Binder design review: a minibinder against a DUF4143 domain-containing protein from Clostridia

Target sequence, possibly one domain of the protein: MNATQAEMKVLIAAISALRTPAIPGEYDIHQQIALALQQAQVDFTHEYRLGPRRRIDFRAGRIGIEVKKGRPVTSQLLTQLRKYLESEDLDGMIVVTQRAVNLPATIYGKPVYLLSLNRLWGVALP

Starting binder, 83 residues: GNMILDPENPEHLKIAEEVRKELLEEFGEEGFEILKAAMENDDEELQLALFAIDDYLIAFTKEKFGIESENFVYSVIYYIISQ

A model of the two together, with the target as the first chain:
């Protein structure tokens, strides 16, 4: 397992440990991810600036994390991910979505991992 | 460090309210709506506006509360726009 895969595995485990909020809608998912990374003792930058007009929700190590609320159109999401992964600051990405979408396993040879909140929390979300 | 807003911490919530007040005083309701839209949208013009607001709030929080963590400021921003 290479260093990128190892970093991604740690982050995927930290985010996958999230619990369904006790009070529905009380906490934003960005806040929950930041808390999960903090609890896992992962250093991260929230709202990492990839360029003068581009940001990603989190960067931890060399892995980008992007949260997509709602129902992203797959082609628009892929365009965004390509723009992010053009950056030399990122070696891979984790995309956190409400429902699963089809994404390639790599972009520019960089691994892309999908985490579905519906799958993570089941369909019991209020 | 990794200091972030704890929504169960009353001192953090007091700081969040002060940041919300400063956002509204400095940038108005229009600035609040720009911040909210830019956090959910990758539109380049919105990102430019966001960075100006972000830089201001980071400086404000550092000067008023001595908090240097930008992660804290962003967790505060997400908290106030989700209320």
């Amino acid at each position: 397992m290479n260093a990128t895969q190892a970093e991604m595995k740690v982050l995927i485990a930290a985010i996958s440990a999230l619990r369904t909020p006790a009070i529905p809608g009380e906490y934003d998912i960005h806040q929950q991810i930041a808390l999960a990374l903090q609890q896992a003792q992962v250093d991260f930058t929230h709202e990492y600036r990839l360029g003068p007009r581009r940001r990603i929700d989190f960067r931890a190590g060399r892995i980008g994390i992007e949260v997509k609320k709602g129902r992203p159109v797959t082609s628009q999401l892929l365009t965004q991910l390509r723009k992010y992964l053009e950056s030399e600051d990122l070696d891979g990405m984790i995309v956190v979505t409400q429902r699963a979408v089809n994404l390639p396993a790599t972009i520019y040879g960089k691994p892309v991992y999908l985490l579905s909140l519906n799958r993570l929390w089941g369909v019991a979300l209020p | 460090g990794n200091m972030i807003l704890d929504p169960e911490n009353p001192e953090h919530l007091k700081i969040a309210e002060e940041v919300r007040k400063e956002l509204l005083e400095e940038f108005g309701e229009e600035g609040f709506e720009i911040l909210k839209a830019a956090m959910e949208n990758d539109d380049e013009e919105l990102q430019l506006a966001l960075f100006a607001i972000d830089d201001y709030l980071i400086a404000f929080t550092k000067e008023k509360f001595g908090i240097e963590s930008e992660n804290f400021v962003y967790s505060v921003i997400y908290y106030i726009i989700s209320q």

The target site includes a helical surface at A34, L35 and Q38, a loop bearing F44, H46 and E47, and a basic stretch containing R49, R53, R54 and R55. The starting binder meets these mainly through its N-terminal loop, helix 4 and helix 3, respectively. All structures and binding changes here come from computational prediction, with nothing measured in the lab. Each trial modifies the running best, and its substitutions carry forward only if it scores higher.

Trial 1. M39->F. Binder M39, in helix 2, rests against target E47 and makes a backbone hydrogen bond to target R55. The variant scores below the starting design. F39 lies against target K69 instead, and neighbouring contacts shift, with binder E44 and Q47 no longer packing against target R53. The rigid ring probably cannot fit where the flexible methionine does.

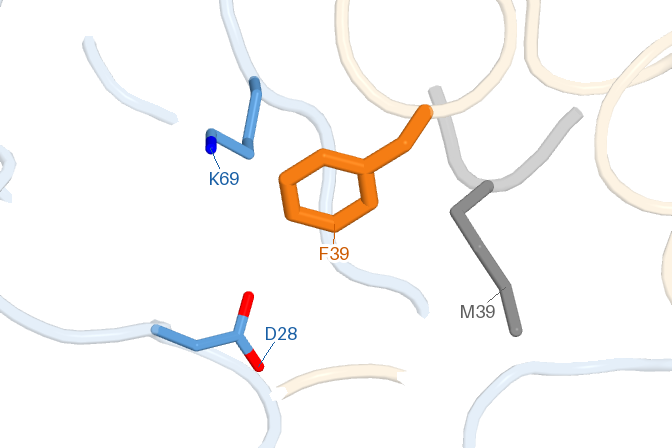
M39->F near target D28 and K69, with the old binder laid onto the new pose, the old side chain gray, the new one orange and target residues blue. The close-ups each come from a single predicted structure, whose polar contacts are dashed; the text counts only contacts that most of the models share.

Trial 2. I4->F + E45->K + D54->A. Binder I4, in the N-terminal loop, nestles against target A34, L35 and Q38, while E45 and D54 in helix 3 graze target R53 and R49, respectively. The combination is far inferior by the score and yields no reliable docking. An oversized ring or the loss of negative charge facing the arginines could be responsible, but the effects cannot be separated.

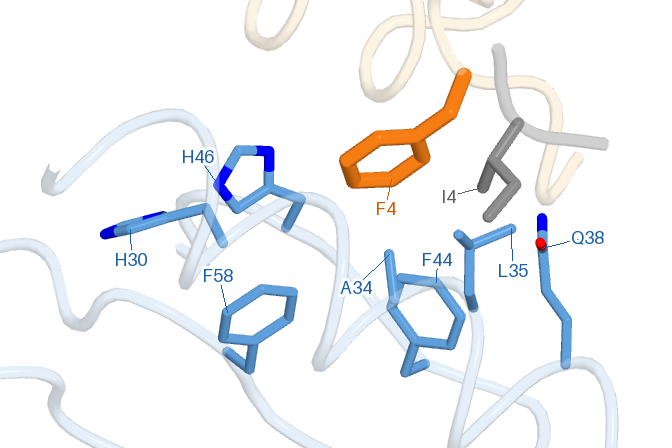
I4->F among target A34, L35, Q38 and F44.

Trial 3. L5->N + M39->Y + E44->V. Binder loop residue L5 brushes target Q31, M39 contacts target E47 and R55, and E44 in helix 3 forms a salt bridge with target R53. The modelled interaction gets much weaker, and the binder's placement becomes uncertain. Another ring at position 39 and the removal of a charge pair are both plausible causes, though neither is isolated here.

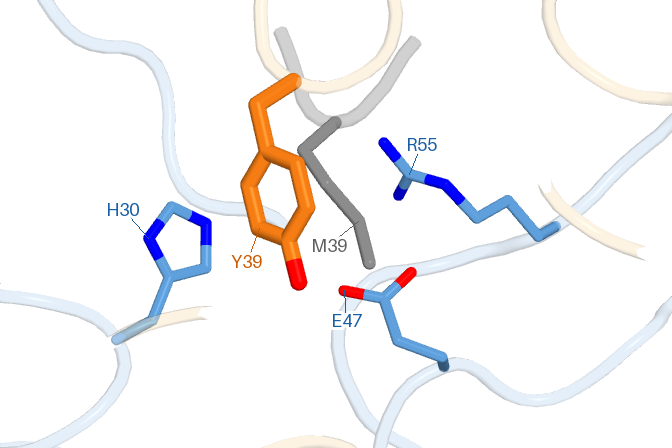
M39->Y near target H30, E47 and R55, with the variant laid onto the earlier pose.

Trial 4. N2->H. Binder N2, in the N-terminal loop, hydrogen-bonds to target D43 and the backbone of target V42, makes a backbone hydrogen bond to target Q38, and touches target F44. The substitution is predicted to diminish binding. H2 only skims target Q38 and F44, and the hydrogen bonds disappear. The compact amide seems to suit a geometry that the larger imidazole cannot match.

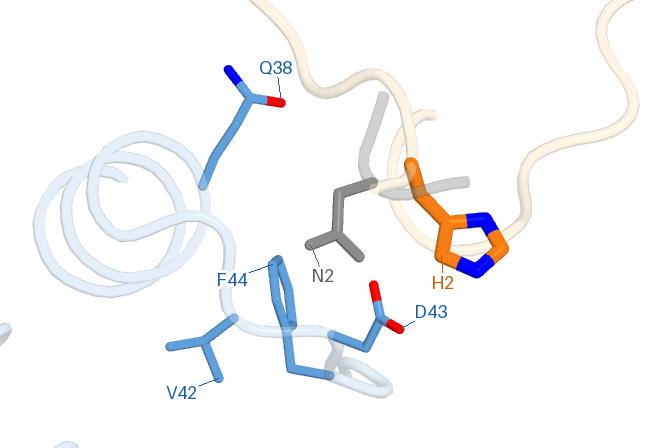
N2->H beside target Q38, V42, D43 and F44.

Trial 5. F51->L. Binder F51, in helix 3, lies across target R49, P52 and R55. The variant scores about level with the running best, so F51 stays. L51 keeps the contacts with target R49 and P52 but loses R55. In this background, a smaller hydrophobic side chain apparently covers enough of the surface.

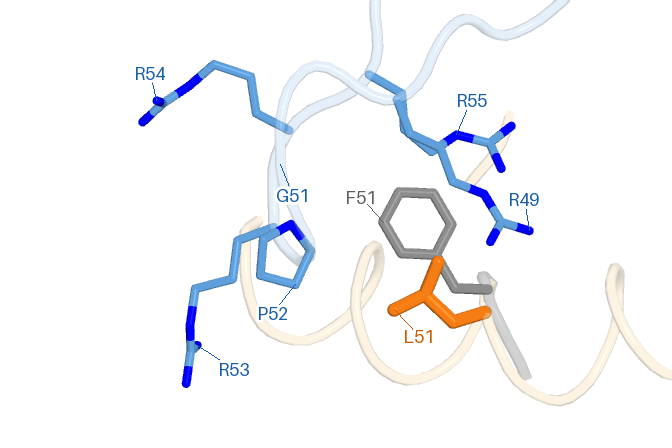
F51->L against target R49, P52 and R55.

Trial 6. D55->Y. Binder D55, in helix 3, forms a salt bridge with target R49. The substitution is predicted to diminish binding sharply, and no dependable arrangement of the complex emerges. Tyrosine is neutral and much larger, so the likely cause is the lost charge pair, perhaps compounded by crowding.

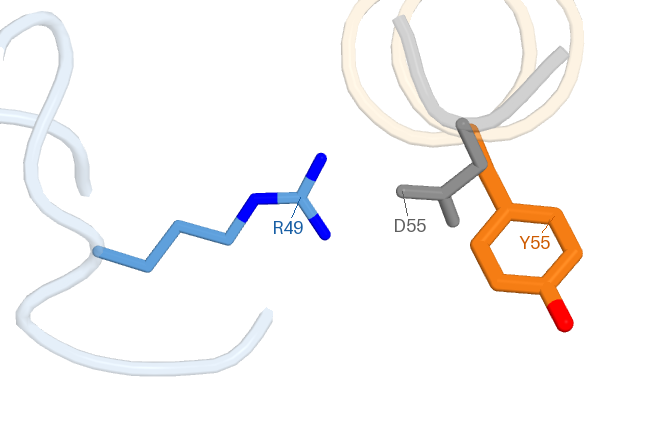
D55->Y next to target R49.

Trial 7. L5->R. Binder L5 has only a glancing contact with target Q31. The variant scores far below the running best and cannot be placed with confidence. So marginal a contact does not explain the drop. Leucine may help position the binder's N-terminal loop, or a long, charged side chain may be poorly accommodated there.

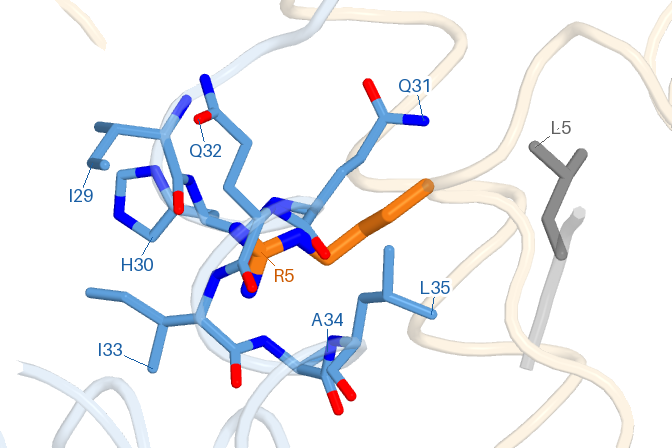
L5->R near target H30, Q31 and A34, with the variant laid onto the earlier pose.

Trial 8. E44->Q. Binder E44 lies alongside target R53 and pairs with its charge. The modelled interaction gets weaker. Q44 still touches that arginine but forms no salt bridge, and binder Q47 loses its contact with it. Because glutamine is nearly the same size as glutamate, the negative charge is probably what matters.

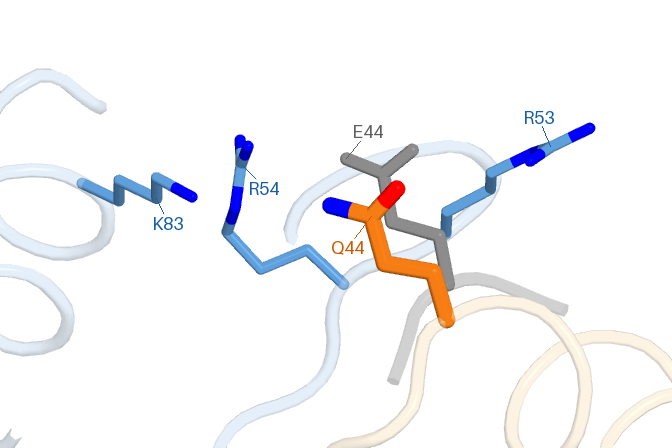
E44->Q with target R53, R54 and K83.

Trial 9. F51->Q. The ring of binder F51 covers target R49, P52 and R55. This variant is far inferior by the score, with no trustworthy bound structure. Given that leucine is tolerated in the same background, the position appears to need a nonpolar group against the proline and the aliphatic stems of the arginines.

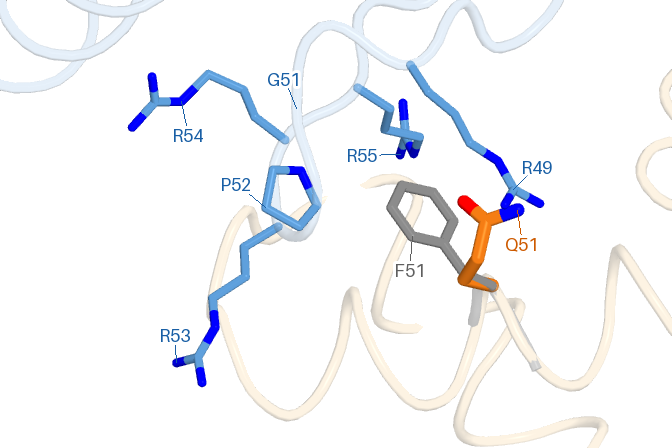
F51->Q near target R49, P52 and R55, with the variant laid onto the earlier pose.

Trial 10. Y78->T. Binder Y78, in helix 4, sits against target H30, H46 and E47 and hydrogen-bonds to that glutamate. The variant is superior by the score and becomes the running best. T78 makes only faint contact with target D28, H30, Q31 and H46. The contacts do not explain the gain, since both close packing and the hydrogen bond are lost.

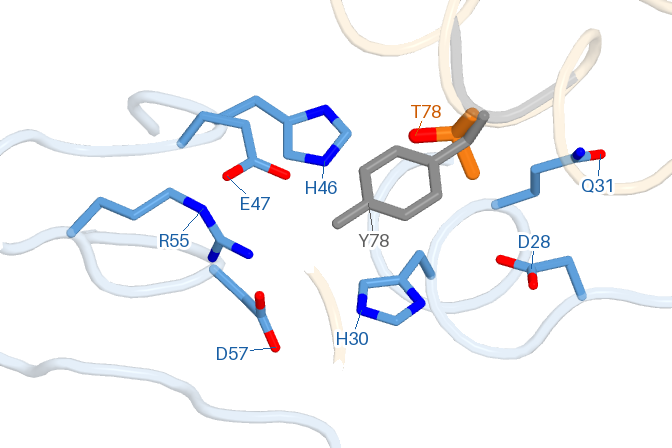
Y78->T among target D28, H30, Q31, H46 and E47.

Trial 11. D42->T. Binder D42, in the loop before helix 3, forms a salt bridge with target K83. The variant scores far below the running best, and its binding mode is unresolved. Threonine cannot balance the lysine's charge, and its branched side chain may also disturb the turn into the helix.

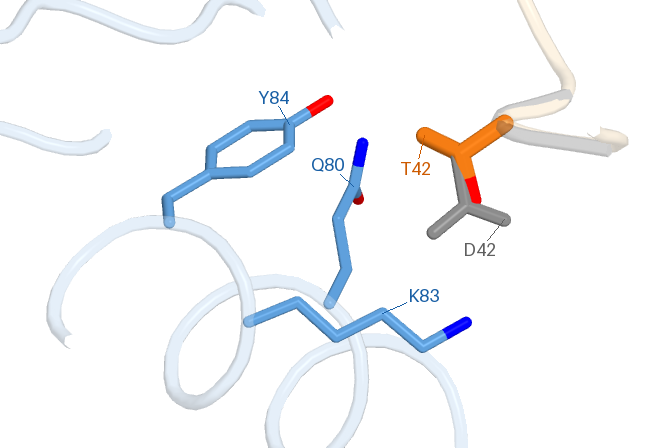
D42->T near target Q80, K83 and Y84, with the variant laid onto the earlier pose.

Trial 12. E26->K + L50->R + T78->Y. Binder E26, in helix 1, has no consistent target contact, L50 in helix 3 grazes target R55, and T78 lightly touches target D28, H30, Q31 and H46. The combination is predicted to boost binding, and all of it carries forward. Binder R50 forms a salt bridge with target E47, despite lying near the like charge of target R55. Y78 regains its original contacts, and K26 stays clear of the interface. Binder A38 loses its backbone hydrogen bond to target R55, and binder Q47 its contact with target R53. With tyrosine restored, only K26 and R50 distinguish this design from the lower-scoring start. The new salt bridge is a plausible reason, but no variant isolates it.

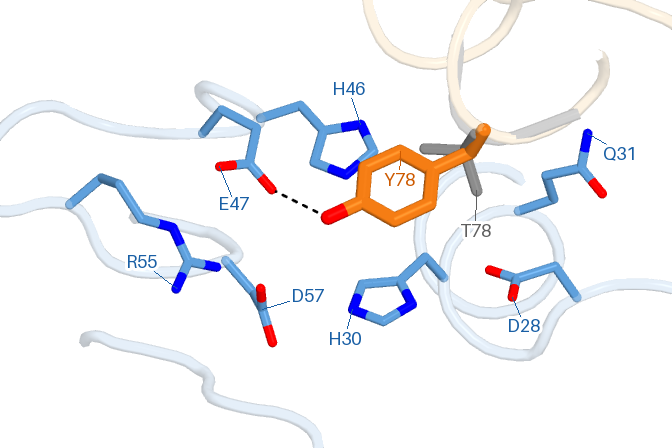
T78->Y among target H30, Q31, H46 and E47.

Trial 13. P7->I. Binder P7, in the N-terminal loop, leans on target Y27. The modelled interaction gets stronger, and I7 joins the running best. It contacts target E26 and Y27 and makes a backbone hydrogen bond to the latter. Binder D42 also gains contact with target Q80, and binder Y78 with target Q31. Replacing proline frees a backbone NH and relaxes the loop's geometry, which may let the branched side chain settle against the target.

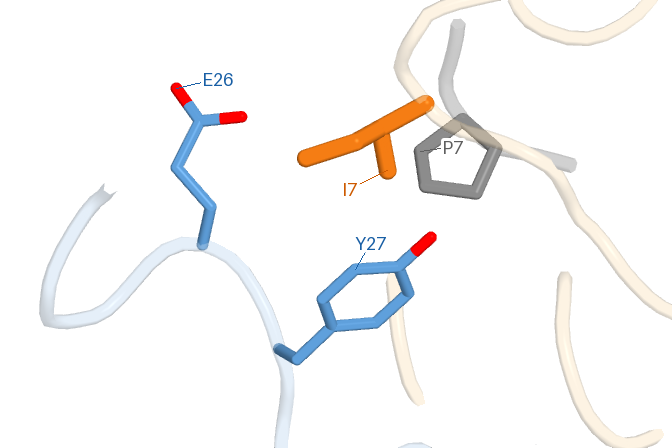
P7->I beside target E26 and Y27.

Trial 14. I7->L + D42->V + L48->A. Binder I7 engages target E26 and Y27, D42 meets target Q80 and K83, and L48 in helix 3 rests on target R53. Predicted binding is essentially unchanged, and the substitutions are not kept. Only light contacts remain at these positions: L7 with target Q31, V42 with target Q80 and Y84, and A48 with target R53. Binder Y78 also loses target Q31. The contacts do not explain this tolerance, which cautions against reading trial 11 as proof that the salt bridge to target K83 is essential.

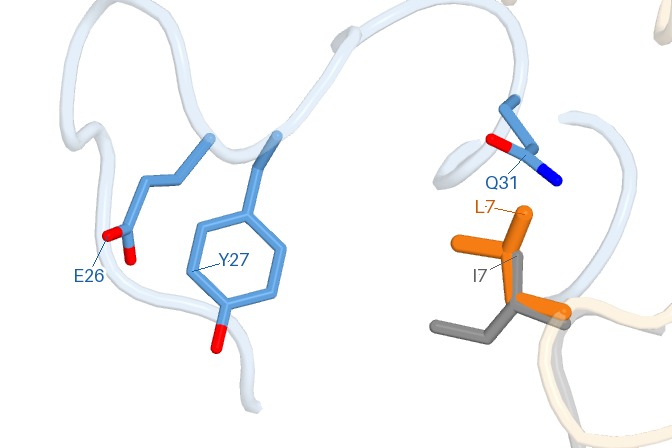
I7->L near target E26, Y27 and Q31.

Trial 15. F51->L. In the present running best, binder F51 spans target R49, P52, R53 and R55. The variant scores far lower and is dropped. L51 reaches only target R49 and R55, and the surrounding charge pairs rearrange: binder E44 switches from target R54 to R53, binder E45 loses target R53, and binder D54 gains target R55. The same substitution is neutral in trial 5, where leucine retains target P52. The ring may matter more now that it covers a broader patch and has binder R50 as its neighbour.

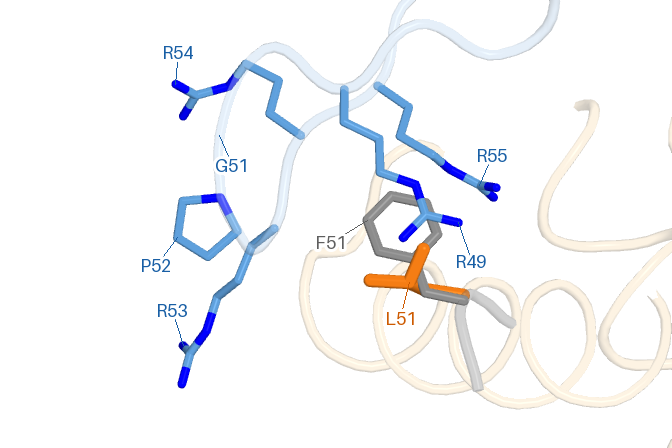
F51->L against target R49, P52, R53 and R55.

Trial 16. R50->K. Binder R50 pairs with target E47 while sitting close to target R55. The variant is equivalent by the score, so R50 stays. K50 preserves the salt bridge and lies against target R55, while binder A38 and Q47 regain hydrogen bonds to that arginine and binder D42 loses target Q80. A positive charge on a long side chain seems sufficient, whichever residue supplies it.

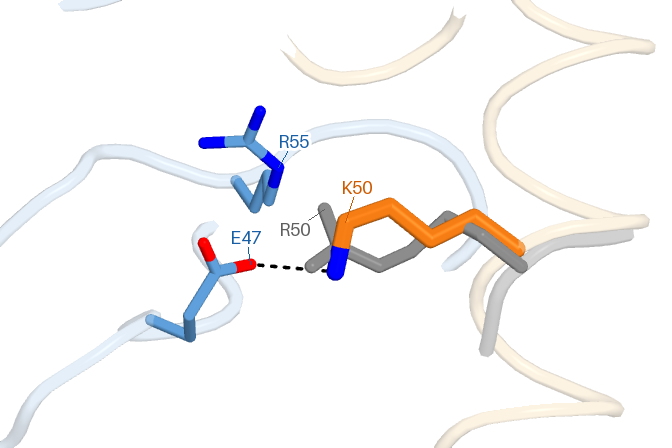
R50->K with target E47 and R55.

The best design overall comes from trial 13. It carries P7->I + E26->K + L50->R, scores far above the start, and has a confidently predicted interface.

Final binder: GNMILDIENPEHLKIAEEVRKELLEKFGEEGFEILKAAMENDDEELQLARFAIDDYLIAFTKEKFGIESENFVYSVIYYIISQ

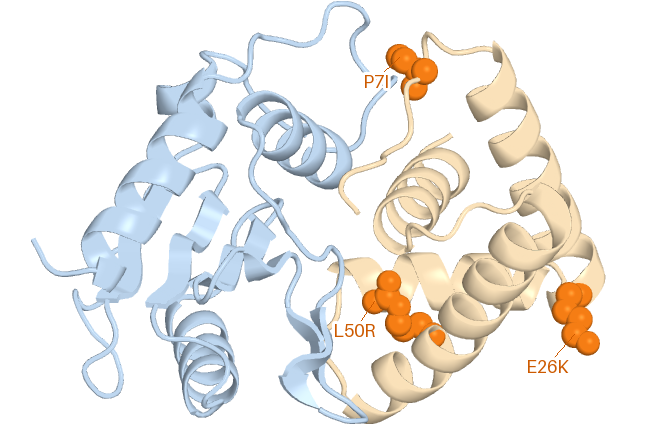
The final complex, with the target pale blue, the binder pale orange and side chains that differ from the start as orange spheres.

Against the target's basic stretch, the predictions favor an aromatic residue surrounded by acids. Binder F51 covers target P52 and the nearby arginines, while binder E44, E45 and D55 pair with target R54, R53 and R49, respectively. Binder position 50 is the exception to this acidic pattern, with either arginine or lysine reaching target E47.

In the binder's N-terminal loop, they favor a small hydrogen-bonding amide at position 2 and isoleucine over proline at 7, with aliphatic I4 and L5 retained. In helix 4, binder N71 bonds to the backbone of target F44 and H46, and binder Y74 lies on target H46 and E47, though neither is tested by substitution. Binder Y78 is well connected, yet threonine scores above it in the starting background, so tyrosine is not a demonstrated requirement.

The predictions argue against neutralizing binder E44 or D55, and against an aromatic ring at 39, histidine at 2, arginine at 5, threonine at 42 or glutamine at 51. Leucine at 51 is tolerated in the starting design but costly in the final one, so a neutral substitution needs checking again once the rest of the interface changes.